# A nanobody on the helical face of a winged helix domain

The surface covered by this nanobody lay mainly along two helical stretches of its target, a winged helix-turn-helix domain-containing protein from Oceanospirillaceae. It mixed exposed aliphatic side chains with polar and charged ones. All structures and binding effects described here were predicted by computer, not measured.

Target sequence: MKGMKHPNTSTAQRERFLTSLESAGGRGISTLEARNLLDILHPSGRIKELREQGYEITTIWSREQTATREHRVARYVLISESDCDAC

Starting nanobody sequence: QVQLQESGGGSVQPGGSLTLSCAASGYGYIILSMGWFRQAPGKENEGVAAINYGGDRITYADSVKGRFTISRDNAKDTVYLRMNSLKPEDTAIYYCASEARSRTTGRYGLYWGQGTQVTVSS

Predicted starting complex, target first:
């Protein structure tokens, strides 16, 4: 096997995050979901970069099981008007 | 679109074992990471376990380490959660989740099953 299925560059992470946020709609994507399922180690950094690119992303804070270990977990929700402009 | 079908839930006494299965299907999609999340009554959603496509990155919640084992069969696009030493606090609806990529558009998404109930009580 080549072993390089998809590079995990910041650009690749942003693409996965953005298109997944578009698919998630109002449910959004939590930091734990991004780390565990999308292989995004630093979701807040990727979100900062997406915001810099003009995407409107709201942060909602929640208490998840890791939060009982003194950490709150962010959930990110994309405001999807920009996606409709591309249609 | 991707459909996820959970199975294996049920009722068991404390100390018992269950194995959950989740088969993913989606014409035109590549199934990538898969995992399990759970929600108990009155509690927030919690990540339980996740496994990447290659099987070389596995994550567990601290509350289940040493008791639960995640595995997958890529030929069937199926993820398993083997749950041993079950406790009443493991009672929850368990949701399968998957990262998948469309072969036609290249876009990624997260997809969720309907959930399966696990009840641990005397």
């Amino acid at each position: 096997m080549k072993g390089m299925k998809h590079p995990n560059t910041s650009t690749a992470q942003r693409e996965r995050f953005l298109t997944s946020l578009e698919s998630a709609g109002g449910r959004g994507i939590s930091t734990l979901e991004a780390r565990n399922l999308l292989d995004i180690l630093h979701p807040s950094g990727r979100i900062k970069e997406l915001r810099e690119q003009g995407y409107e992303i709201t942060t909602i804070w929640s208490r998840e099981q890791t939060a009982t270990r003194e950490h709150r977990v962010a959930r990110y929700v994309l405001i999807s008007e920009s996606d409709c402009d591309a249609c | 679109q991707v459909q996820l079908q959970e199975s294996g839930g049920g009722s068991v006494q404390p100390g018992g074992s269950l194995t959950l299965s989740c088969a993913a299907s989606g014409y035109g999609y590549i199934i990538l990471s898969m995992g399990w999340f759970r929600q108990a009554p009155g509690k927030e959603n919690e990540g339980v376990a996740a496994i990447n496509y290659g099987g070389d990155r596995i994550t567990y919640a601290d509350s289940v380490k040493g008791r639960f084992t995640i595995s997958r069969d890529n030929a069937k696009d199926t993820v398993y959660l083997r749950m041993n030493s079950l406790k009443p606090e493991d009672t929850a609806i368990y949701y399968c989740a998957s990262e998948a990529r469309s072969r036609t558009t290249g876009r990624y998404g997260l997809y969720w099953g309907q959930g399966t109930q696990v009840t641990v009580s005397s």

Residues are numbered sequentially along each chain, without an antibody numbering scheme. Each step altered the working design, the best binder up to that point, and was compared with it.

## CDR3 and CDR2 against the helices

In the first step, asparagine in place of the binder's Arg101 appeared to impair predicted binding severely. This CDR3 arginine had no steady target contact, yet the variant found no reliable pose, so the contacts did not explain the loss.

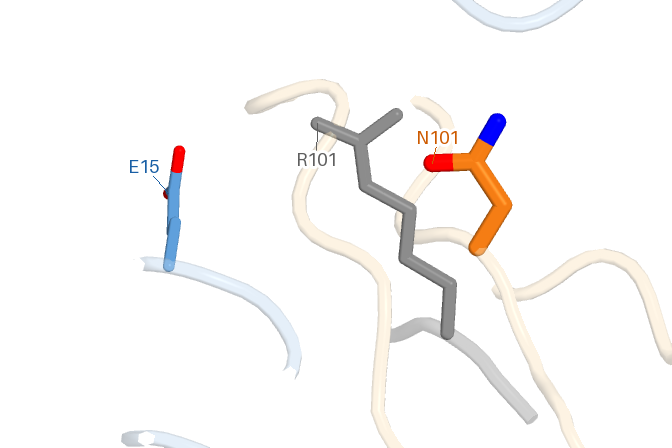
Asparagine in place of Arg101 near the target's Glu15, with the old side chain gray, the new one orange and target residues blue. Here and below, any dashes link polar atoms that lie close in one sampled model; the text follows the consensus of the predictions, so the two can differ.

Introducing tryptophan in place of Tyr108 lowered the computed affinity sharply. The CDR3 tyrosine had rested against the target's Arg16, while its backbone hydrogen-bonded to Thr19 and Ser20. No dependable complex emerged, perhaps because the larger indole could not fit while the backbone stayed so close to the helix.

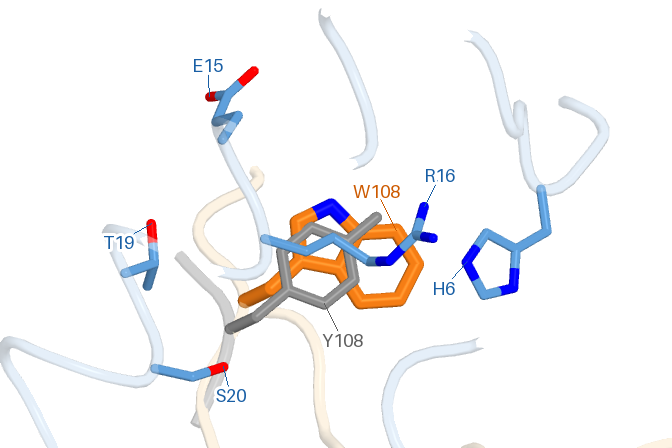
Tryptophan in place of Tyr108, with the target's Arg16, Thr19 and Ser20.

With lysine in place of Ala50, predicted binding fell steeply. The small CDR2 alanine had sat against the target's Asn36, and the variant could not be placed with confidence. A long, charged side chain probably had too little room there.

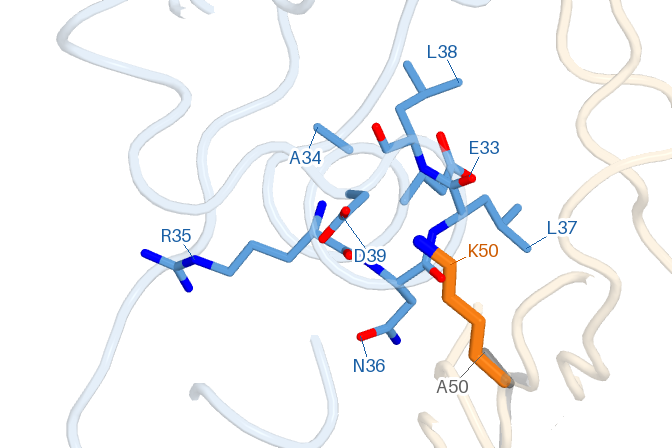
Lysine in place of Ala50, overlaid on the earlier pose beside the target's Asn36, Leu37 and Leu38.

For proline in place of Arg101, the affinity prediction was a large decline, again without a trustworthy pose. Proline restricts the backbone, but asparagine had fared as badly. What both removed was a long, positive side chain, which may have mattered despite its lack of a steady partner.

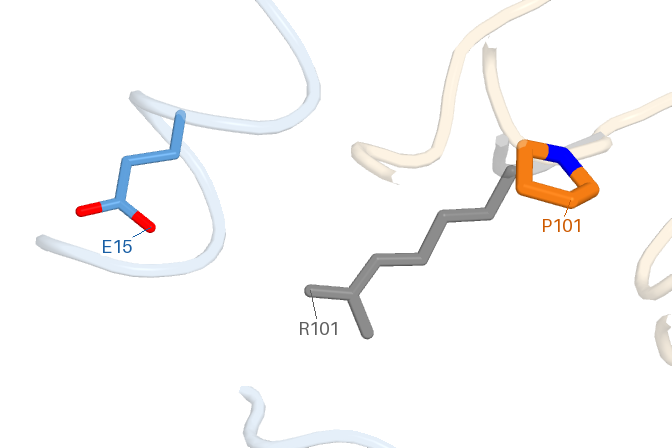
Proline in place of Arg101, near the target's Glu15.

Leucine in place of Thr59 tended to worsen modelled binding greatly. The CDR2 threonine had only grazed the target's Asn36, and the variant's position became uncertain. So light a contact explained little, though leucine's longer reach may have crowded the site.

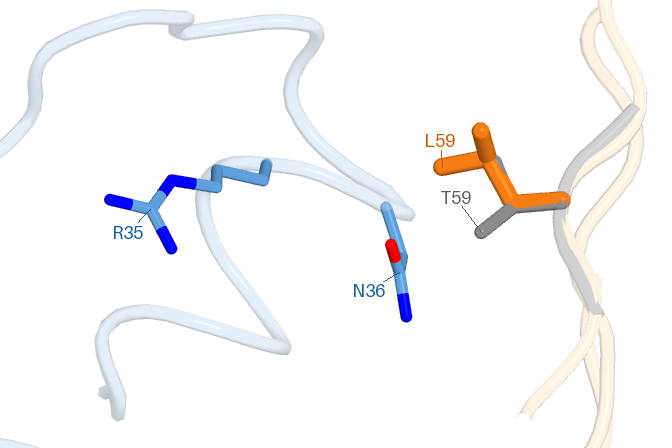
Leucine in place of Thr59, overlaid on the earlier pose beside the target's Arg35 and Asn36.

## Around the target's Leu37 and Arg16

Aspartate in place of Leu110 left the binder's predicted hold far looser. The CDR3 leucine had nestled against the target's Ile29, Leu37 and Leu38, and no convincing pose survived its replacement. A carboxylate buried among these hydrocarbons would give up its water with no polar partner in return, a likely cause of the loss.

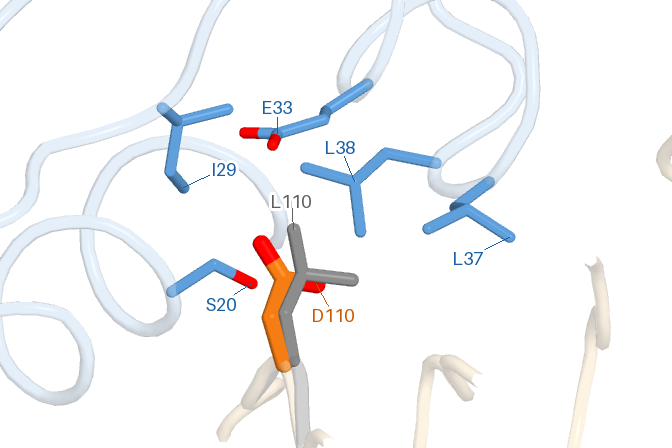
Aspartate in place of Leu110, overlaid on the earlier pose near the target's Ile29, Leu37 and Leu38.

Tryptophan in place of Ser33 appeared to weaken computed binding drastically. The CDR1 serine had touched the target's Leu37 and hydrogen-bonded to its backbone, whereas the variant had no well-defined pose. Tryptophan removed the hydroxyl and added bulk where the chains probably approached too closely to accept it.

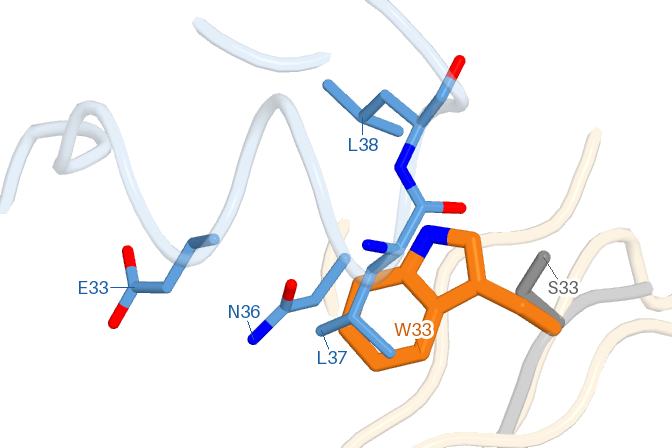
Tryptophan in place of Ser33, overlaid on the earlier pose near the target's Asn36, Leu37 and Leu38.

Introducing histidine in place of Tyr108 kept the predicted affinity about the same. Like tyrosine, histidine lay against the target's Arg16 and made backbone hydrogen bonds to Thr19 and Ser20. A single aromatic ring seemed to suffice where tryptophan's fused rings had not been tolerated. With no gain, the working design kept tyrosine.

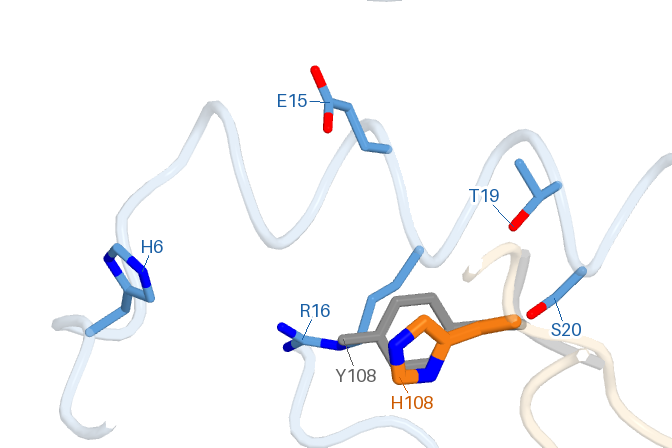
Histidine in place of Tyr108, with the target's Arg16, Thr19 and Ser20.

With leucine in place of Ala97, modelled binding dropped heavily. The alanine, at the base of CDR3, had just brushed the target's Leu37, and the variant lacked a reliable pose. Although leucine matched that neighbor chemically, there may have been no cavity for it to fill.

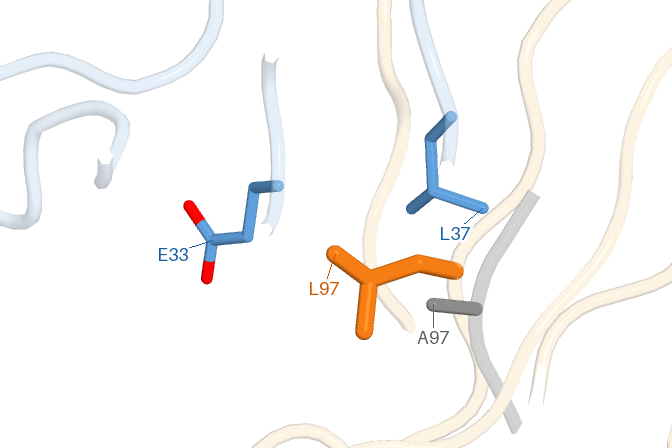
Leucine in place of Ala97, with the target's Glu33 and Leu37.

For methionine in place of Glu99, the affinity prediction was an improvement. The CDR3 glutamate had formed a salt bridge with the target's Arg16 while lying against Leu38. Methionine gave up the charge pair but packed against both residues, suggesting that nonpolar contact was worth more here. The substitution entered the working design.

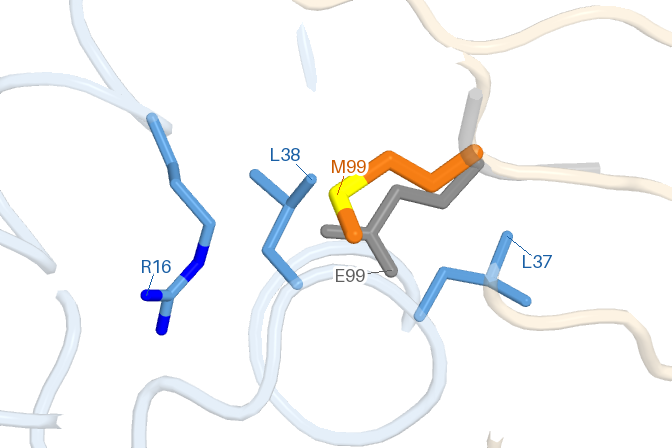
Methionine in place of Glu99, with the target's Arg16, Leu37 and Leu38.

Isoleucine in place of Leu110 tended to improve computed binding. It met the same target residues, Ile29, Leu37 and Leu38, so the contacts alone did not account for the gain. Branching nearer the backbone may have given a closer fit to this hydrophobic patch. Isoleucine was carried forward with Met99.

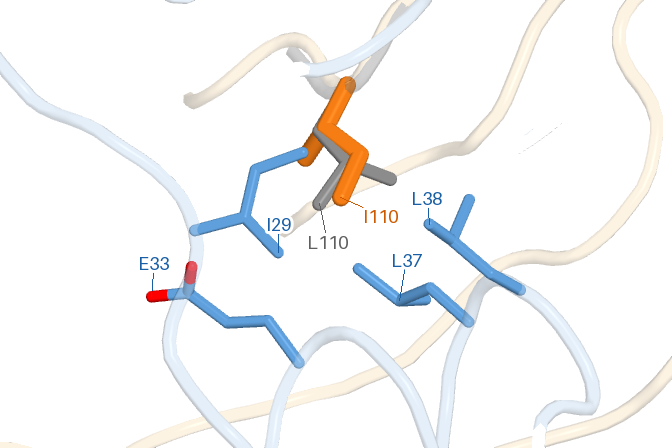
Isoleucine in place of Leu110, with the target's Ile29, Leu37 and Leu38.

## The target's Glu22 and the aliphatic patch

Glutamate in place of Arg107 left the predicted hold much looser. Both side chains touched the target's Thr19, but where the CDR3 arginine had formed a salt bridge with Glu22, glutamate set one negative charge beside another. That repulsion probably outweighed a salt bridge gained between the binder's Arg101 and the target's Glu15.

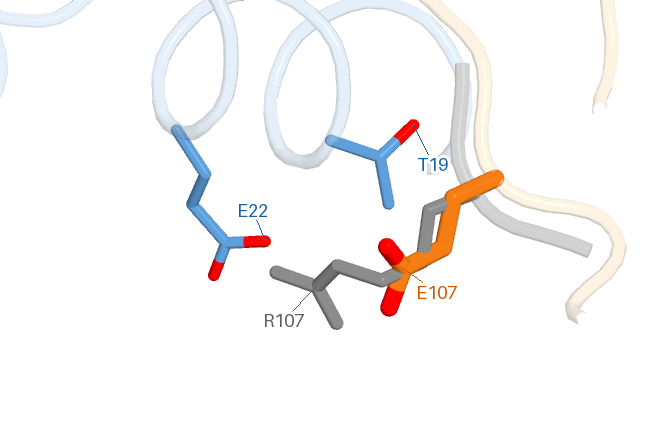
Glutamate in place of Arg107, with the target's Thr19 and Glu22.

Histidine in place of Ile110 appeared to impair modelled binding severely. Isoleucine's packing against the target's Ile29, Leu37 and Leu38 gave way to an uncertain pose. Taken with the aspartate result, this suggested that the patch suited aliphatic side chains and rejected polar ones.

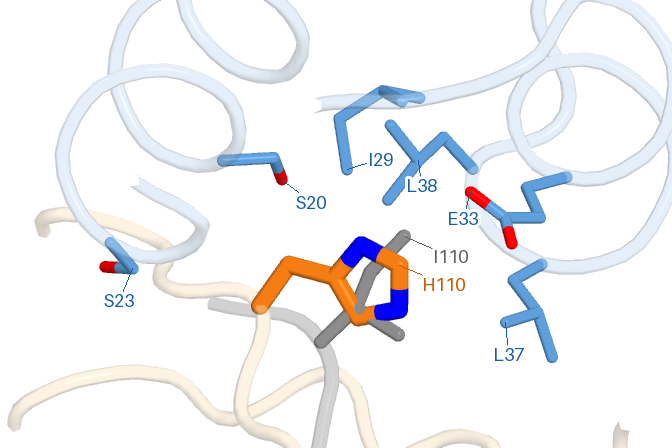
Histidine in place of Ile110, with the target's Ile29, Leu37 and Leu38.

Introducing aspartate in place of Gly54 together with leucine in place of Met99 raised the predicted affinity. Position 54, in CDR2, had no steady target contact before or after. Leucine stayed against the target's Leu38 but lost methionine's contact with Arg16. The contacts offered no clear reason for the gain, and neither substitution could be credited alone. Both joined the working design.

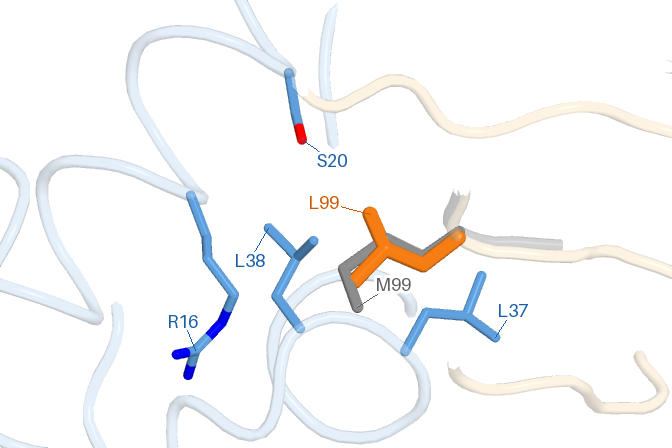
Leucine in place of Met99, with the target's Arg16, Leu37 and Leu38.

With phenylalanine in place of Ser33 and serine in place of Tyr108, computed binding fell. The binder's Ser33 had hydrogen-bonded to the target's Leu37 backbone, and Tyr108 had lain on Arg16, its backbone now bonding to Thr19 and Ser23. The variant adopted a different pose, with phenylalanine against the target's Gly25, Gly26, Val77 and Asp83, and the new serine against Thr58. Bulk at position 33 or the missing ring at 108 could have displaced it.

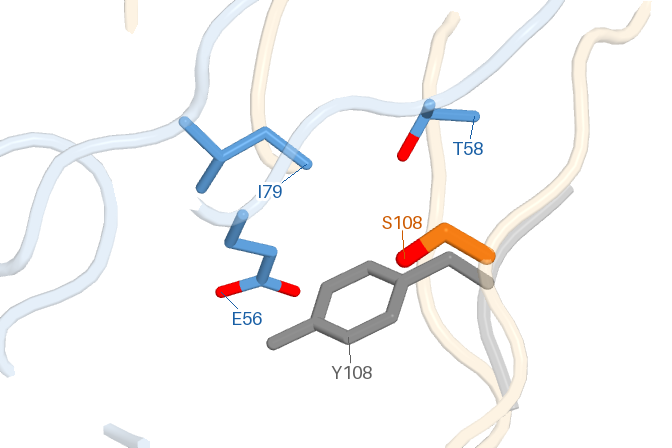
Serine in place of Tyr108, with the earlier binder overlaid on the new pose near the target's Glu56, Thr58 and Ile79.

## Beside the target's Ser23, Asn36 and Asp39

For threonine in place of Gly109, the affinity prediction was essentially unchanged. The CDR3 glycine had skimmed the target's Ser20 and Ser23. Threonine packed against Ser23 and hydrogen-bonded to it, while the binder's Ala97 settled against the target's Leu37. The added contacts brought no net benefit, possibly because the new bond merely replaced one to water, and glycine stayed.

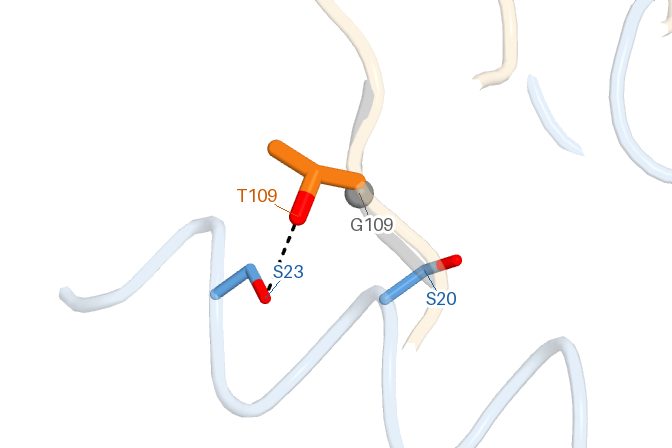
Threonine in place of Gly109, with the target's Ser20 and Ser23.

Isoleucine in place of both Arg57 and Gly109 tended to worsen predicted binding. The CDR2 arginine had formed a salt bridge with the target's Asp39, which isoleucine scarcely reached. The isoleucine at 109 packed against the target's Ser23, but the binder's Ile110 lost contact with Leu38. Either loss could have contributed, and the paired change did not separate them.

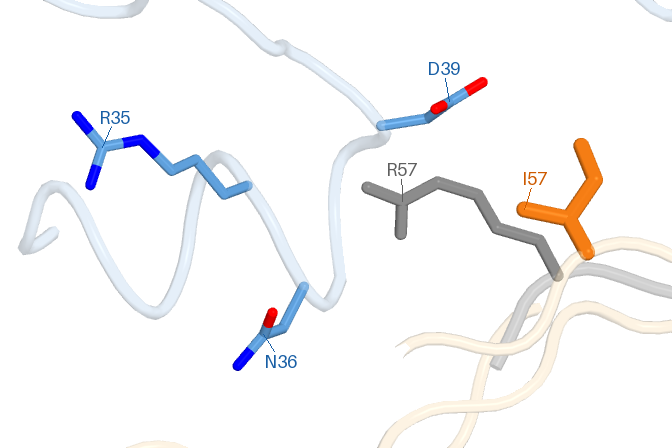
Isoleucine in place of Arg57, with the target's Arg35, Asn36 and Asp39.

Valine in place of Thr59 left the modelled hold about as it was. Like threonine, valine only grazed the target's Asn36. The binder's Arg57 gained a hydrogen bond to the target's Arg35 backbone, while Tyr108 lost its backbone bond to Ser23. Valine has nearly threonine's shape, so, given the leucine result, size seemed to matter more here than the hydroxyl. Threonine was retained.

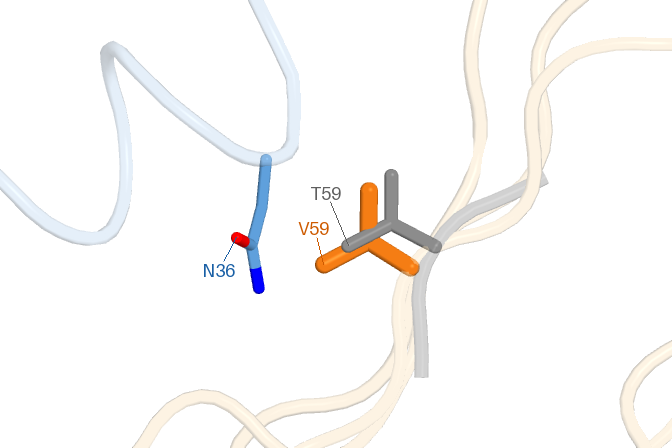
Valine in place of Thr59, beside the target's Asn36.

Phenylalanine in place of Gly35 together with leucine in place of Arg57 appeared to impair predicted binding severely. The CDR1 glycine had lightly touched the target's Leu37, and the arginine had paired with Asp39. The variant had no dependable pose. Crowding by the ring, loss of the salt bridge, or both may have been responsible.

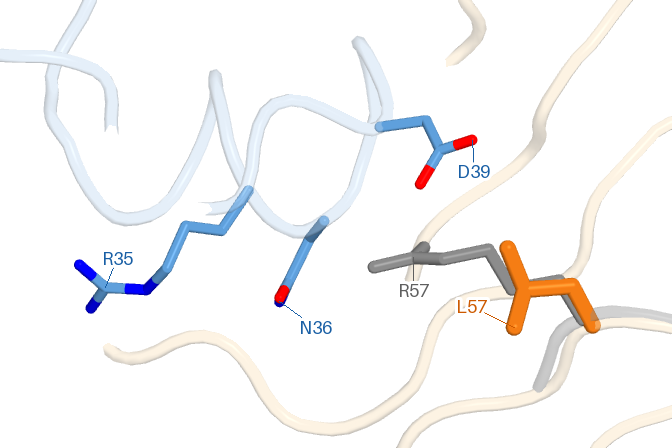
Leucine in place of Arg57, overlaid on the earlier pose near the target's Arg35, Asn36 and Asp39.

## The whole interface

The best design carried aspartate in place of Gly54, leucine in place of Glu99 and isoleucine in place of Leu110. It was predicted to bind far better than the starting nanobody, with a confidently modelled interface.

Final nanobody sequence: QVQLQESGGGSVQPGGSLTLSCAASGYGYIILSMGWFRQAPGKENEGVAAINYDGDRITYADSVKGRFTISRDNAKDTVYLRMNSLKPEDTAIYYCASLARSRTTGRYGIYWGQGTQVTVSS

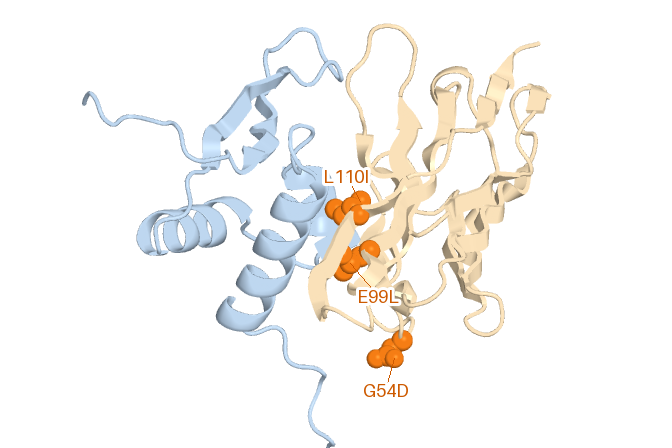
The final complex, with the target pale blue, the binder pale orange and the side chains that differ from the start as orange spheres.

The predictions favored aliphatic side chains over the target's Ile29, Leu37 and Leu38: isoleucine at binder position 110, and methionine or leucine at 99, the latter tested only alongside Asp54. The framework residues Phe37 and Trp112, never varied, extended this cover over the target's Arg27, Leu32, Glu33 and Leu37.

Around that center, they favored keeping the binder's arginines, which ended up paired with acidic target residues: Arg107 with Glu22, Arg101 with Glu15, and Arg57 with Asp39, although Arg57 was never changed alone. Position 108 suited a single aromatic ring, tyrosine or histidine, lying on the target's Arg16 with its backbone bonded to the helix.

Near the target's Asn36 and Leu37, the predictions favored small binder residues: serine at 33, alanine at 50 and 97, threonine or valine at 59, and probably glycine at 35. They argued against added bulk at these positions, tryptophan at 108, polar groups at 110 and a negative charge facing the target's Glu22.